Designing a minibinder against a CopG family regulator

A glycine sits in one of this target's helices, close to an isoleucine, a valine and a leucine. With no side chain of its own, it leaves a dip in a greasy surface. The protein is a CopG family transcriptional regulator from Actinomycetota, or possibly one domain of it, and the binder is a 75-residue helical minibinder. All structures and outcomes here are computed, and none has been tested experimentally.

Target: MSTSIRISDATSRWLSERASREGTSAQVLLNRLIREGVAQLEHPGIVFRGPIGDRRAALAAGPDVWEIVARLQELDGPVERRIAVLSAQSDLHSRKIELAVAYAREHGSEIGARIGRNRESTETAQRGLGTRMQPAAETYGRHALEGRAEG

Starting binder: SEERRRQLEEAAAFIAEFVLENVDSIFDNPEGPRQFVDFVRRNFPELFGPDFFRDLLRTLEEIAEARRRRARRRR

A model of the two together, with the target as the first chain:
């Protein structure tokens, strides 16, 4: 029935803590644990962290995957050159950046959505801090977040 | 209840552990996800509702599809 290999203590603690607060989320958490566990088996060097409602794929000893991809999107040229540039600008070896890129290739919707949410939150905060342009400019700004390949 | 919640947590841990130990048999067979959900249903009758089994199957099928896309790209 049970085997000698078990899911991590952190995972067990999460189920207990969140289930006790919300009751119905244990089943949702299970499905996410399965997804994260399989993803970690398929992408050695990628781990998951953060609260249950905000789980993020990350390099085990590095930044979140979405952060790496967002930085690569800001650079120009072929992906191999962009990886080399990012590696030179940071403490990340190019092989670790390649792990993040490989994960993102298989999980593009997840990573793209997180990049999009972060850009939208940043632009909303910037507009909230100062005098804003008229509503038309605000609406356009949201669409620019979705299409900012150059930015 | 607290006893039911504890039972759910123990079953969830077992199910997650089982999936991770049997990745190939579950995901390299087109019928594997459904067979696994049937296995869970048989071993945990009345503990989980139909929404749980639907959500579990959806998760397993999405993983299986992602693995098939990866295999096609490799070629």
């Amino acid at each position: 029935m049970s085997t000698s290999i078990r899911i991590s203590d952190a995972t067990s603690r999460w189920l207990s803590e969140r289930a006790s607060r919300e009751g119905t989320s244990a089943q949702v958490l299970l499905n996410r644990l399965i997804r994260e566990g399989v993803a970690q088996l398929e992408h050695p060097g990628i781990v998951f962290r953060g609260p249950i409602g905000d789980r993020r794929a990350a390099l085990a000893a590095g930044p979140d995957v979405w952060e790496i991809v967002a930085r690569l999107q800001e650079l120009d040229g072929p992906v191999e050159r962009r990886i080399a540039v990012l590696s030179a600008q940071s403490d990340l070896h190019s092989r670790k950046i390649e792990l993040a890129v490989a994960y993102a290739r298989e999980h593009g919707s997840e990573i793209g959505a997180r990049i999009g949410r972060n850009r939208e939150s940043t632009e909303t905060a910037q507009r909230g801090l100062g005098t804003r342009m008229q509503p038309a400019a605000e609406t356009y700004g949201r669409h620019a977040l979705e299409g900012r390949a150059e930015g | 209840s607290e006893e039911r919640r504890r039972q759910l947590e123990e079953a969830a841990a077992f199910i997650a552990e089982f999936v991770l130990e049997n990745v190939d048999s579950i995901f390299d067979n087109p019928e594997g996800p459904r067979q696994f959900v049937d296995f869970v249903r048989r071993n945990f009758p009345e503990l989980f509702g139909p929404d749980f089994f639907r959500d579990l199957l959806r998760t397993l099928e999405e993983i299986a599809e992602a693995r098939r896309r990866r295999a096609r790209r490799r070629r």

At the start, the binder's first and third helices cover the target's nonpolar L30, I34, V38 and L41. The third also forms salt bridges with the target's R35, E42 and E106. Each candidate edits the running best, initially this starting binder, and is compared with it.

The first candidate, L20→F, is predicted to weaken binding. The leucine, on the binder's first helix, lies over the glycine, target G37, and its neighbours V38 and L41. With phenylalanine the complex has no reliable placement, perhaps because a rigid ring fits that dip poorly.

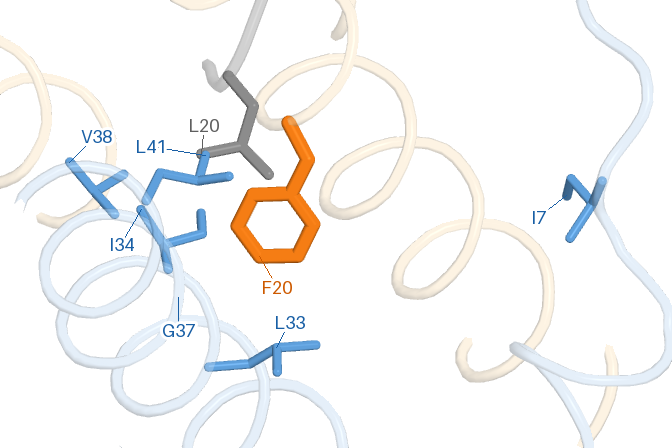
L20→F near target G37, V38 and L41, with the old side chain gray, the new one orange and target residues blue. In every panel, a dashed line is a polar contact in that particular model; the discussion ignores those that don't recur across predictions.

E21→K, one position along, leaves predicted binding about the same. Neither side chain makes lasting contact with the target, which may be why the charge reversal is tolerated. A distant salt bridge from binder R70 to target E106 disappears, and the edit is not kept.

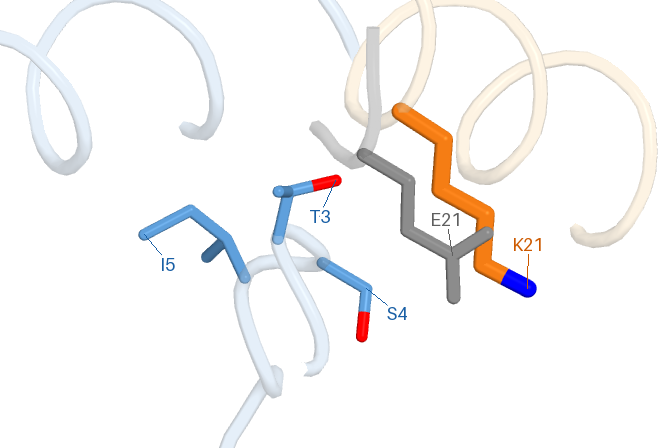
E21→K with target T3, S4 and I5.

With L60→E, binding is predicted to weaken sharply. This third-helix leucine only grazes target I34, so direct contact hardly explains why the binder now lacks a dependable pose. The leucine may help hold the binder's helices together, where a charge would be costly.

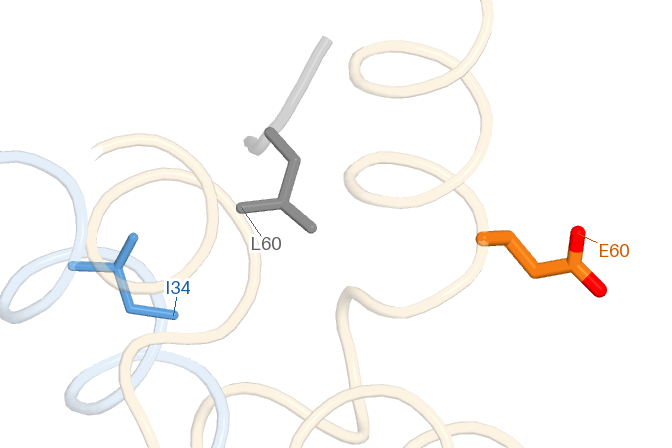
L60→E overlaid on the earlier pose, beside target I34.

F27→Y is predicted to weaken binding greatly. The phenylalanine, on the first helix, rests against target V38, while the tyrosine version finds no convincing placement. The only addition is a hydroxyl, which may lack a hydrogen-bond partner in these oily surroundings.

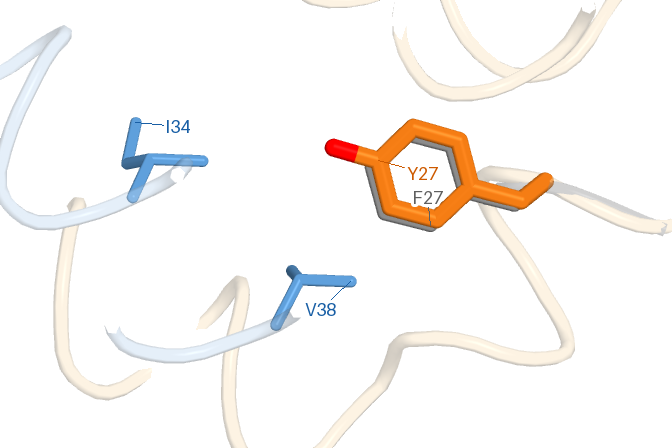
F27→Y overlaid on the earlier pose, with target I34 and V38.

Next comes R5→H + F14→Y + L60→W, predicted to weaken binding substantially. On the first helix, R5 brushes target A19 and S20 and F14 has no consistent partner; L60 skims target I34. The new arrangement is uncertain. Tryptophan could crowd the binder's core, but the three effects cannot be separated.

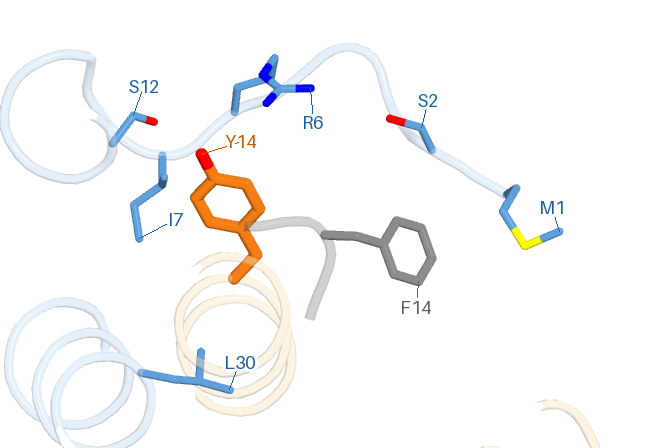
F14→Y overlaid on the earlier pose, with target M1, R6, I7 and S12.

A large predicted weakening follows I63→F. From the third helix, the isoleucine fits against target I34, R35 and V38, and its replacement yields no trustworthy pose. The ring is just as nonpolar, so its size and shape are the likelier problem.

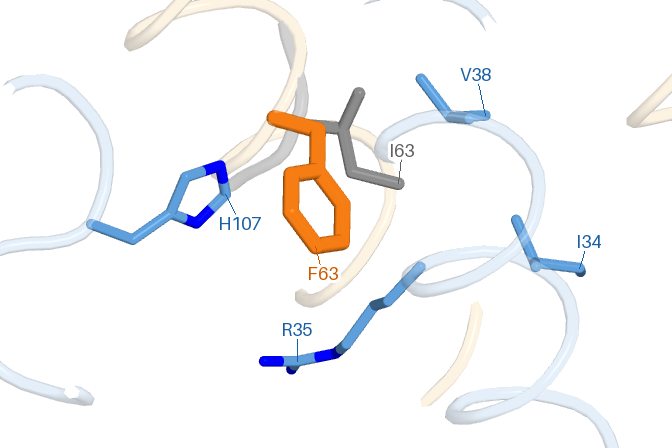
I63→F overlaid on the earlier pose, with target I34, R35 and V38.

The combination F27→I + F52→W + L56→E is predicted to weaken binding. Binder F27 had covered target V38, while on the third helix F52 met target Q27 and L30, and L56 lightly touched N31 and I34. No clear pose emerges. Either reshaped side chain could be responsible, as could the charge beside a nonpolar patch.

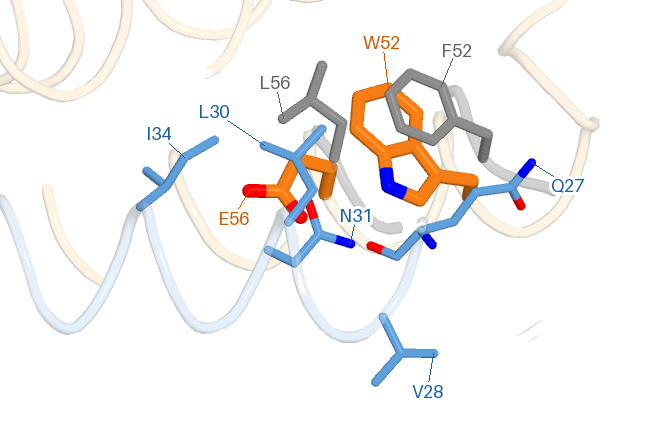
F52→W and L56→E overlaid on the earlier pose, with target Q27, L30, N31 and I34.

R73→Q makes little difference to predicted binding. Near the end of the third helix, a salt bridge to target E106 gives way to a glancing contact. An exposed charge pair competes with water and often contributes little, which may apply here. The running best keeps its arginine.

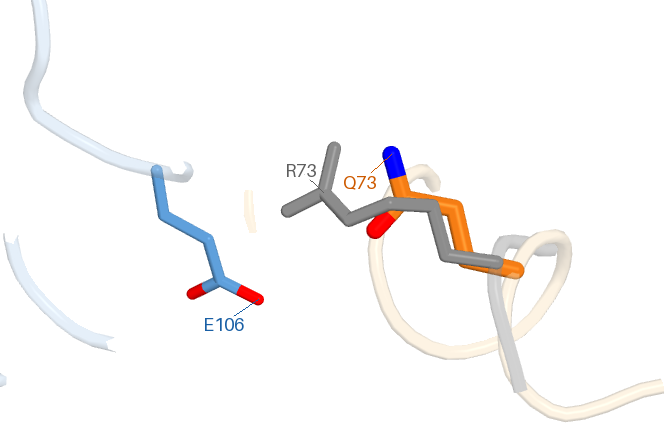
R73→Q beside target E106, with the old binder overlaid on the new pose.

For A16→P + V19→I + E21→I, binding is predicted to weaken severely. All three lie on the first helix, where A16 grazes target L30 and I34, V19 presses on I34, and E21 has no regular partner. The variant cannot be placed reliably. Proline disrupts helices and is the natural suspect, though it is not tested alone.

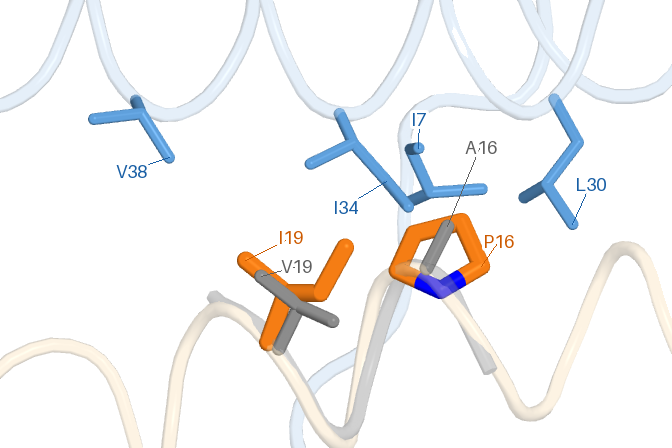
A16→P and V19→I overlaid on the earlier pose, with target L30, I34 and V38.

E9→L is predicted to strengthen binding. The glutamate, early in the first helix, lay against target S16; the leucine reaches target A19, A26 and L29, a nonpolar group that plausibly suits it better than a charge. Elsewhere, binder E17, D55 and L56 gain contact with target I7, Q27 and L30, respectively. This becomes the running best.

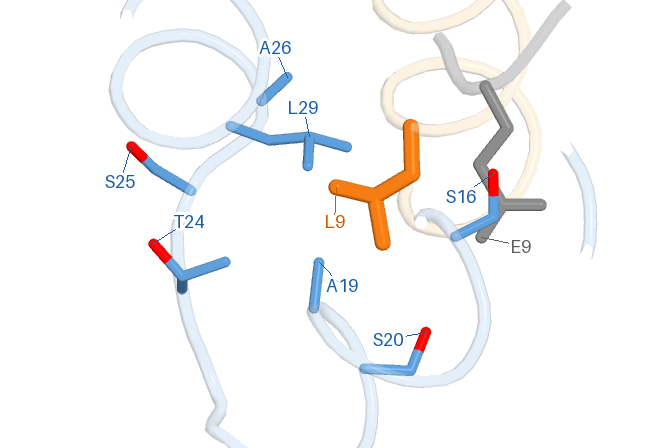
E9→L with target S16, A19, A26 and L29.

On that background, L8→Y + L20→F + R70→Y is predicted to weaken binding markedly. Binder L8 had skimmed target A26, L20 covered G37 and V38, and R70 paired with E42 and E106. With the three rings, the pose is unresolved. L20→F was already unfavorable alone, and losing the arginine's charge may add to the cost.

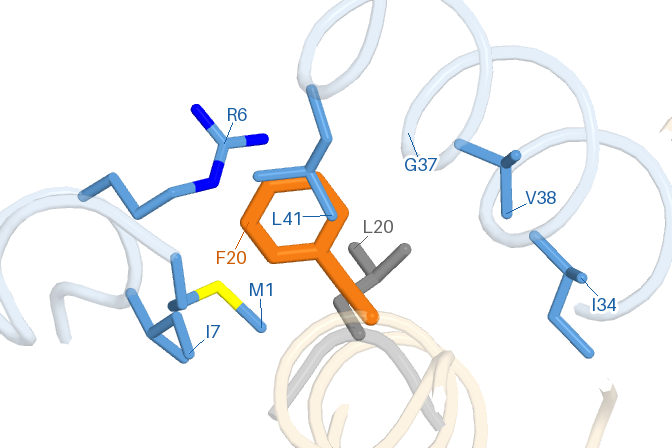
L20→F overlaid on the earlier pose, with target I34, G37, V38 and L41.

Q7→R + E10→Q + A16→L, all on the first helix, is predicted to strengthen binding greatly. Position 7 has no steady partner before or after. Position 10 moves from grazing target S16 to lying against I7. At position 16, alanine met only target L33, whereas leucine spans L30, L33 and I34. Filling that greasy patch is an appealing explanation, but the edits share the credit.

The binder also shifts. Its R5 now hydrogen-bonds to target S16, L8 meets Q27 and A13 meets T11. Binder L9 and A12 leave target A26, with L9 now on L15 and S16, and binder E17 leaves target I7. All three edits enter the running best.

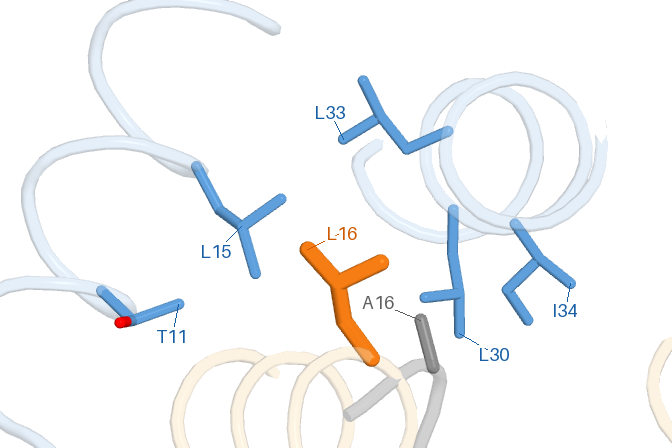
A16→L with target L15, L30, L33 and I34.

L16→K is predicted to weaken binding by a wide margin. Of the leucine's partners, target L30, L33 and I34, lysine retains only L33. Binder L9 returns to target A26, and the hydrogen bonds from binder R5 to target S16 and binder E17 to target S8 vanish. A charge seems ill suited to this patch, which supports a nonpolar role for position 16.

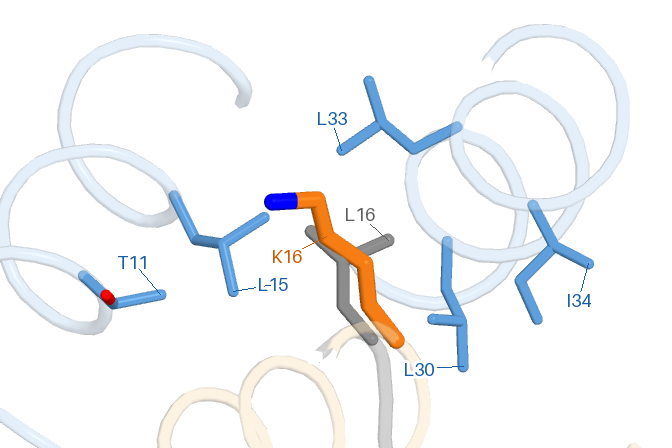
L16→K with target L30, L33 and I34.

The candidate L8→V + V19→Y + R70→D is predicted to weaken binding heavily. The original residues touch target Q27, I34, and E42 and E106, respectively, and the variant has no dependable pose. Aspartate could be repelled by those glutamates and tyrosine could crowd I34, but no single cause is established.

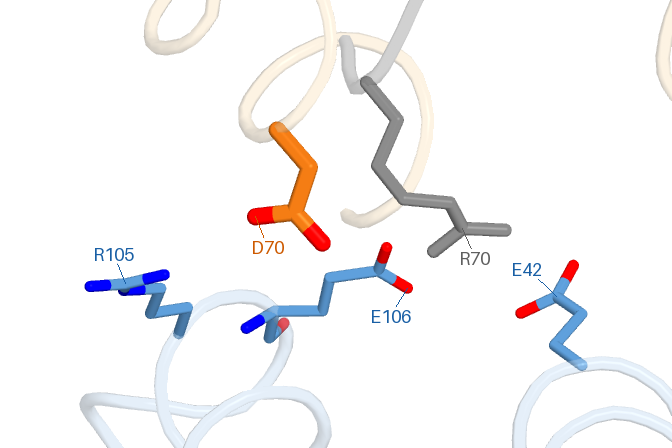
R70→D with target E42, R105 and E106.

With F14→L, predicted binding weakens steeply. In the running best, this first-helix ring lies on target I5, in the loop that begins the target's chain. Leucine makes no lasting contact, and binder R5, Q10 and F18 lose their hold on target S16, I7 and M1. The broad aromatic face may help keep that loop against the binder.

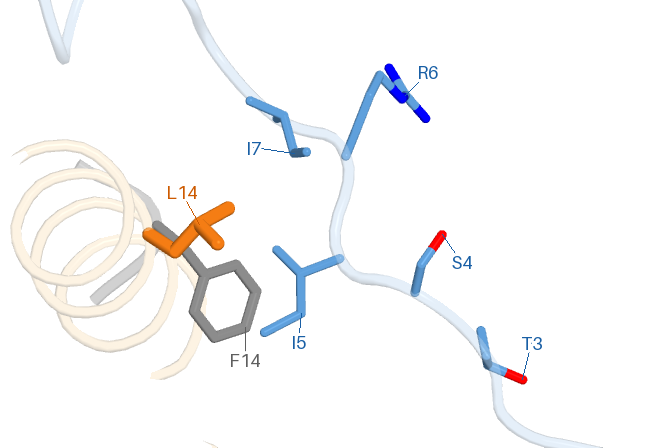
F14→L with target T3, I5 and I7.

R5→N + L9→K + F14→H is predicted to weaken binding considerably. Asparagine loses the hydrogen bond to target S16, lysine keeps S16 but gives up L15, and histidine lets go of I5. Contacts with target S8, T11 and Q27 go too. The first helix seems to lose nonpolar grip, though each edit's share is unknown.

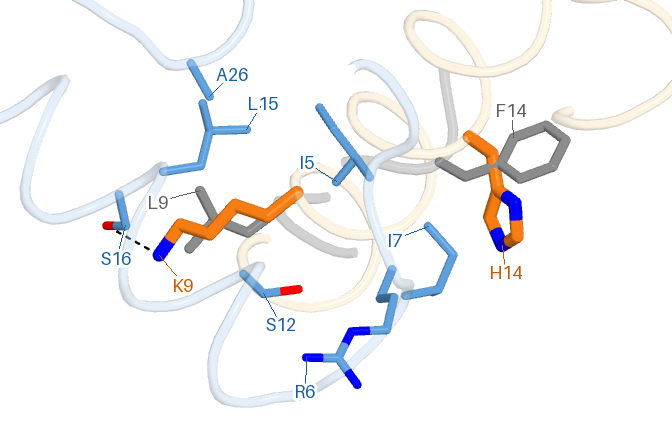
L9→K and F14→H with target I5, L15 and S16.

Q10→M + F39→Q + N43→H is predicted to weaken binding. Methionine maintains the contact with target I7. On the second helix, however, F39 had touched target T3 and I5, and N43 had touched I5; neither replacement stays in contact. Binder F18 also loses target M1 and T3, and binder E21 its salt bridge to target R6. Loosening this loop probably outweighs the new contacts from binder R67 and R69 to target E42 and E106.

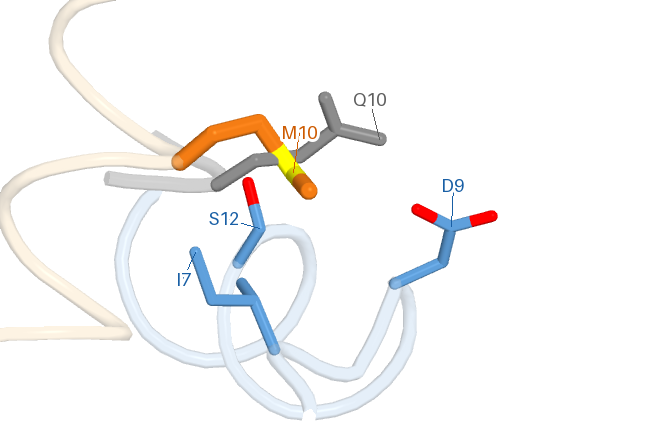
Q10→M with target I7, D9 and S12.

The best design overall carries Q7→R + E9→L + E10→Q + A16→L. It is predicted to bind much more strongly than the start, with a confidently modelled interface.

Final binder: SEERRRRLLQAAAFILEFVLENVDSIFDNPEGPRQFVDFVRRNFPELFGPDFFRDLLRTLEEIAEARRRRARRRR

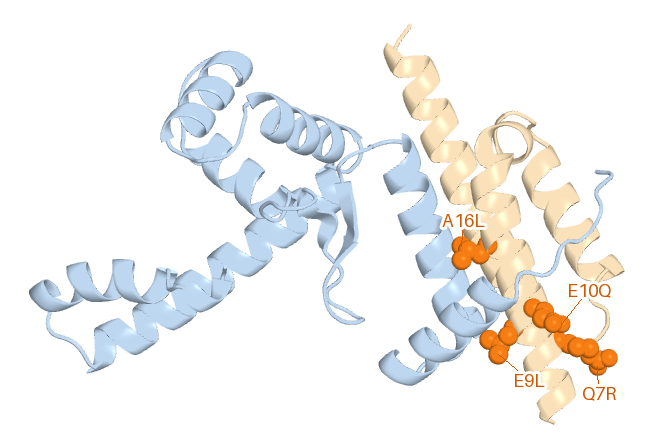
The final complex, with the target pale blue, the binder pale orange and side chains that differ from the start as orange spheres.

For this target, the predictions favor close-fitting nonpolar side chains along its helical surface from L30 to L41. On the binder, that means leucine at 16 against target L30, L33 and I34, leucine at 20 over G37, and isoleucine at 63 and phenylalanine at 27 near V38. Leucine is preferred to glutamate at binder positions 9 and 60. The target's opening loop appears to want aromatic cover, most clearly from binder F14 on target I5, with binder F18 and F39 alongside.

At the polar edge, the modelled complex pairs binder E62 with target R35, and binder R67 and R70 with target E42, although none of these binder residues is edited alone. The bridge from binder R73 looks dispensable in the starting design. The predictions argue against a charge at binder position 16, phenylalanine at 20 or 63, an added hydroxyl at 27 and, more tentatively, proline within the first helix.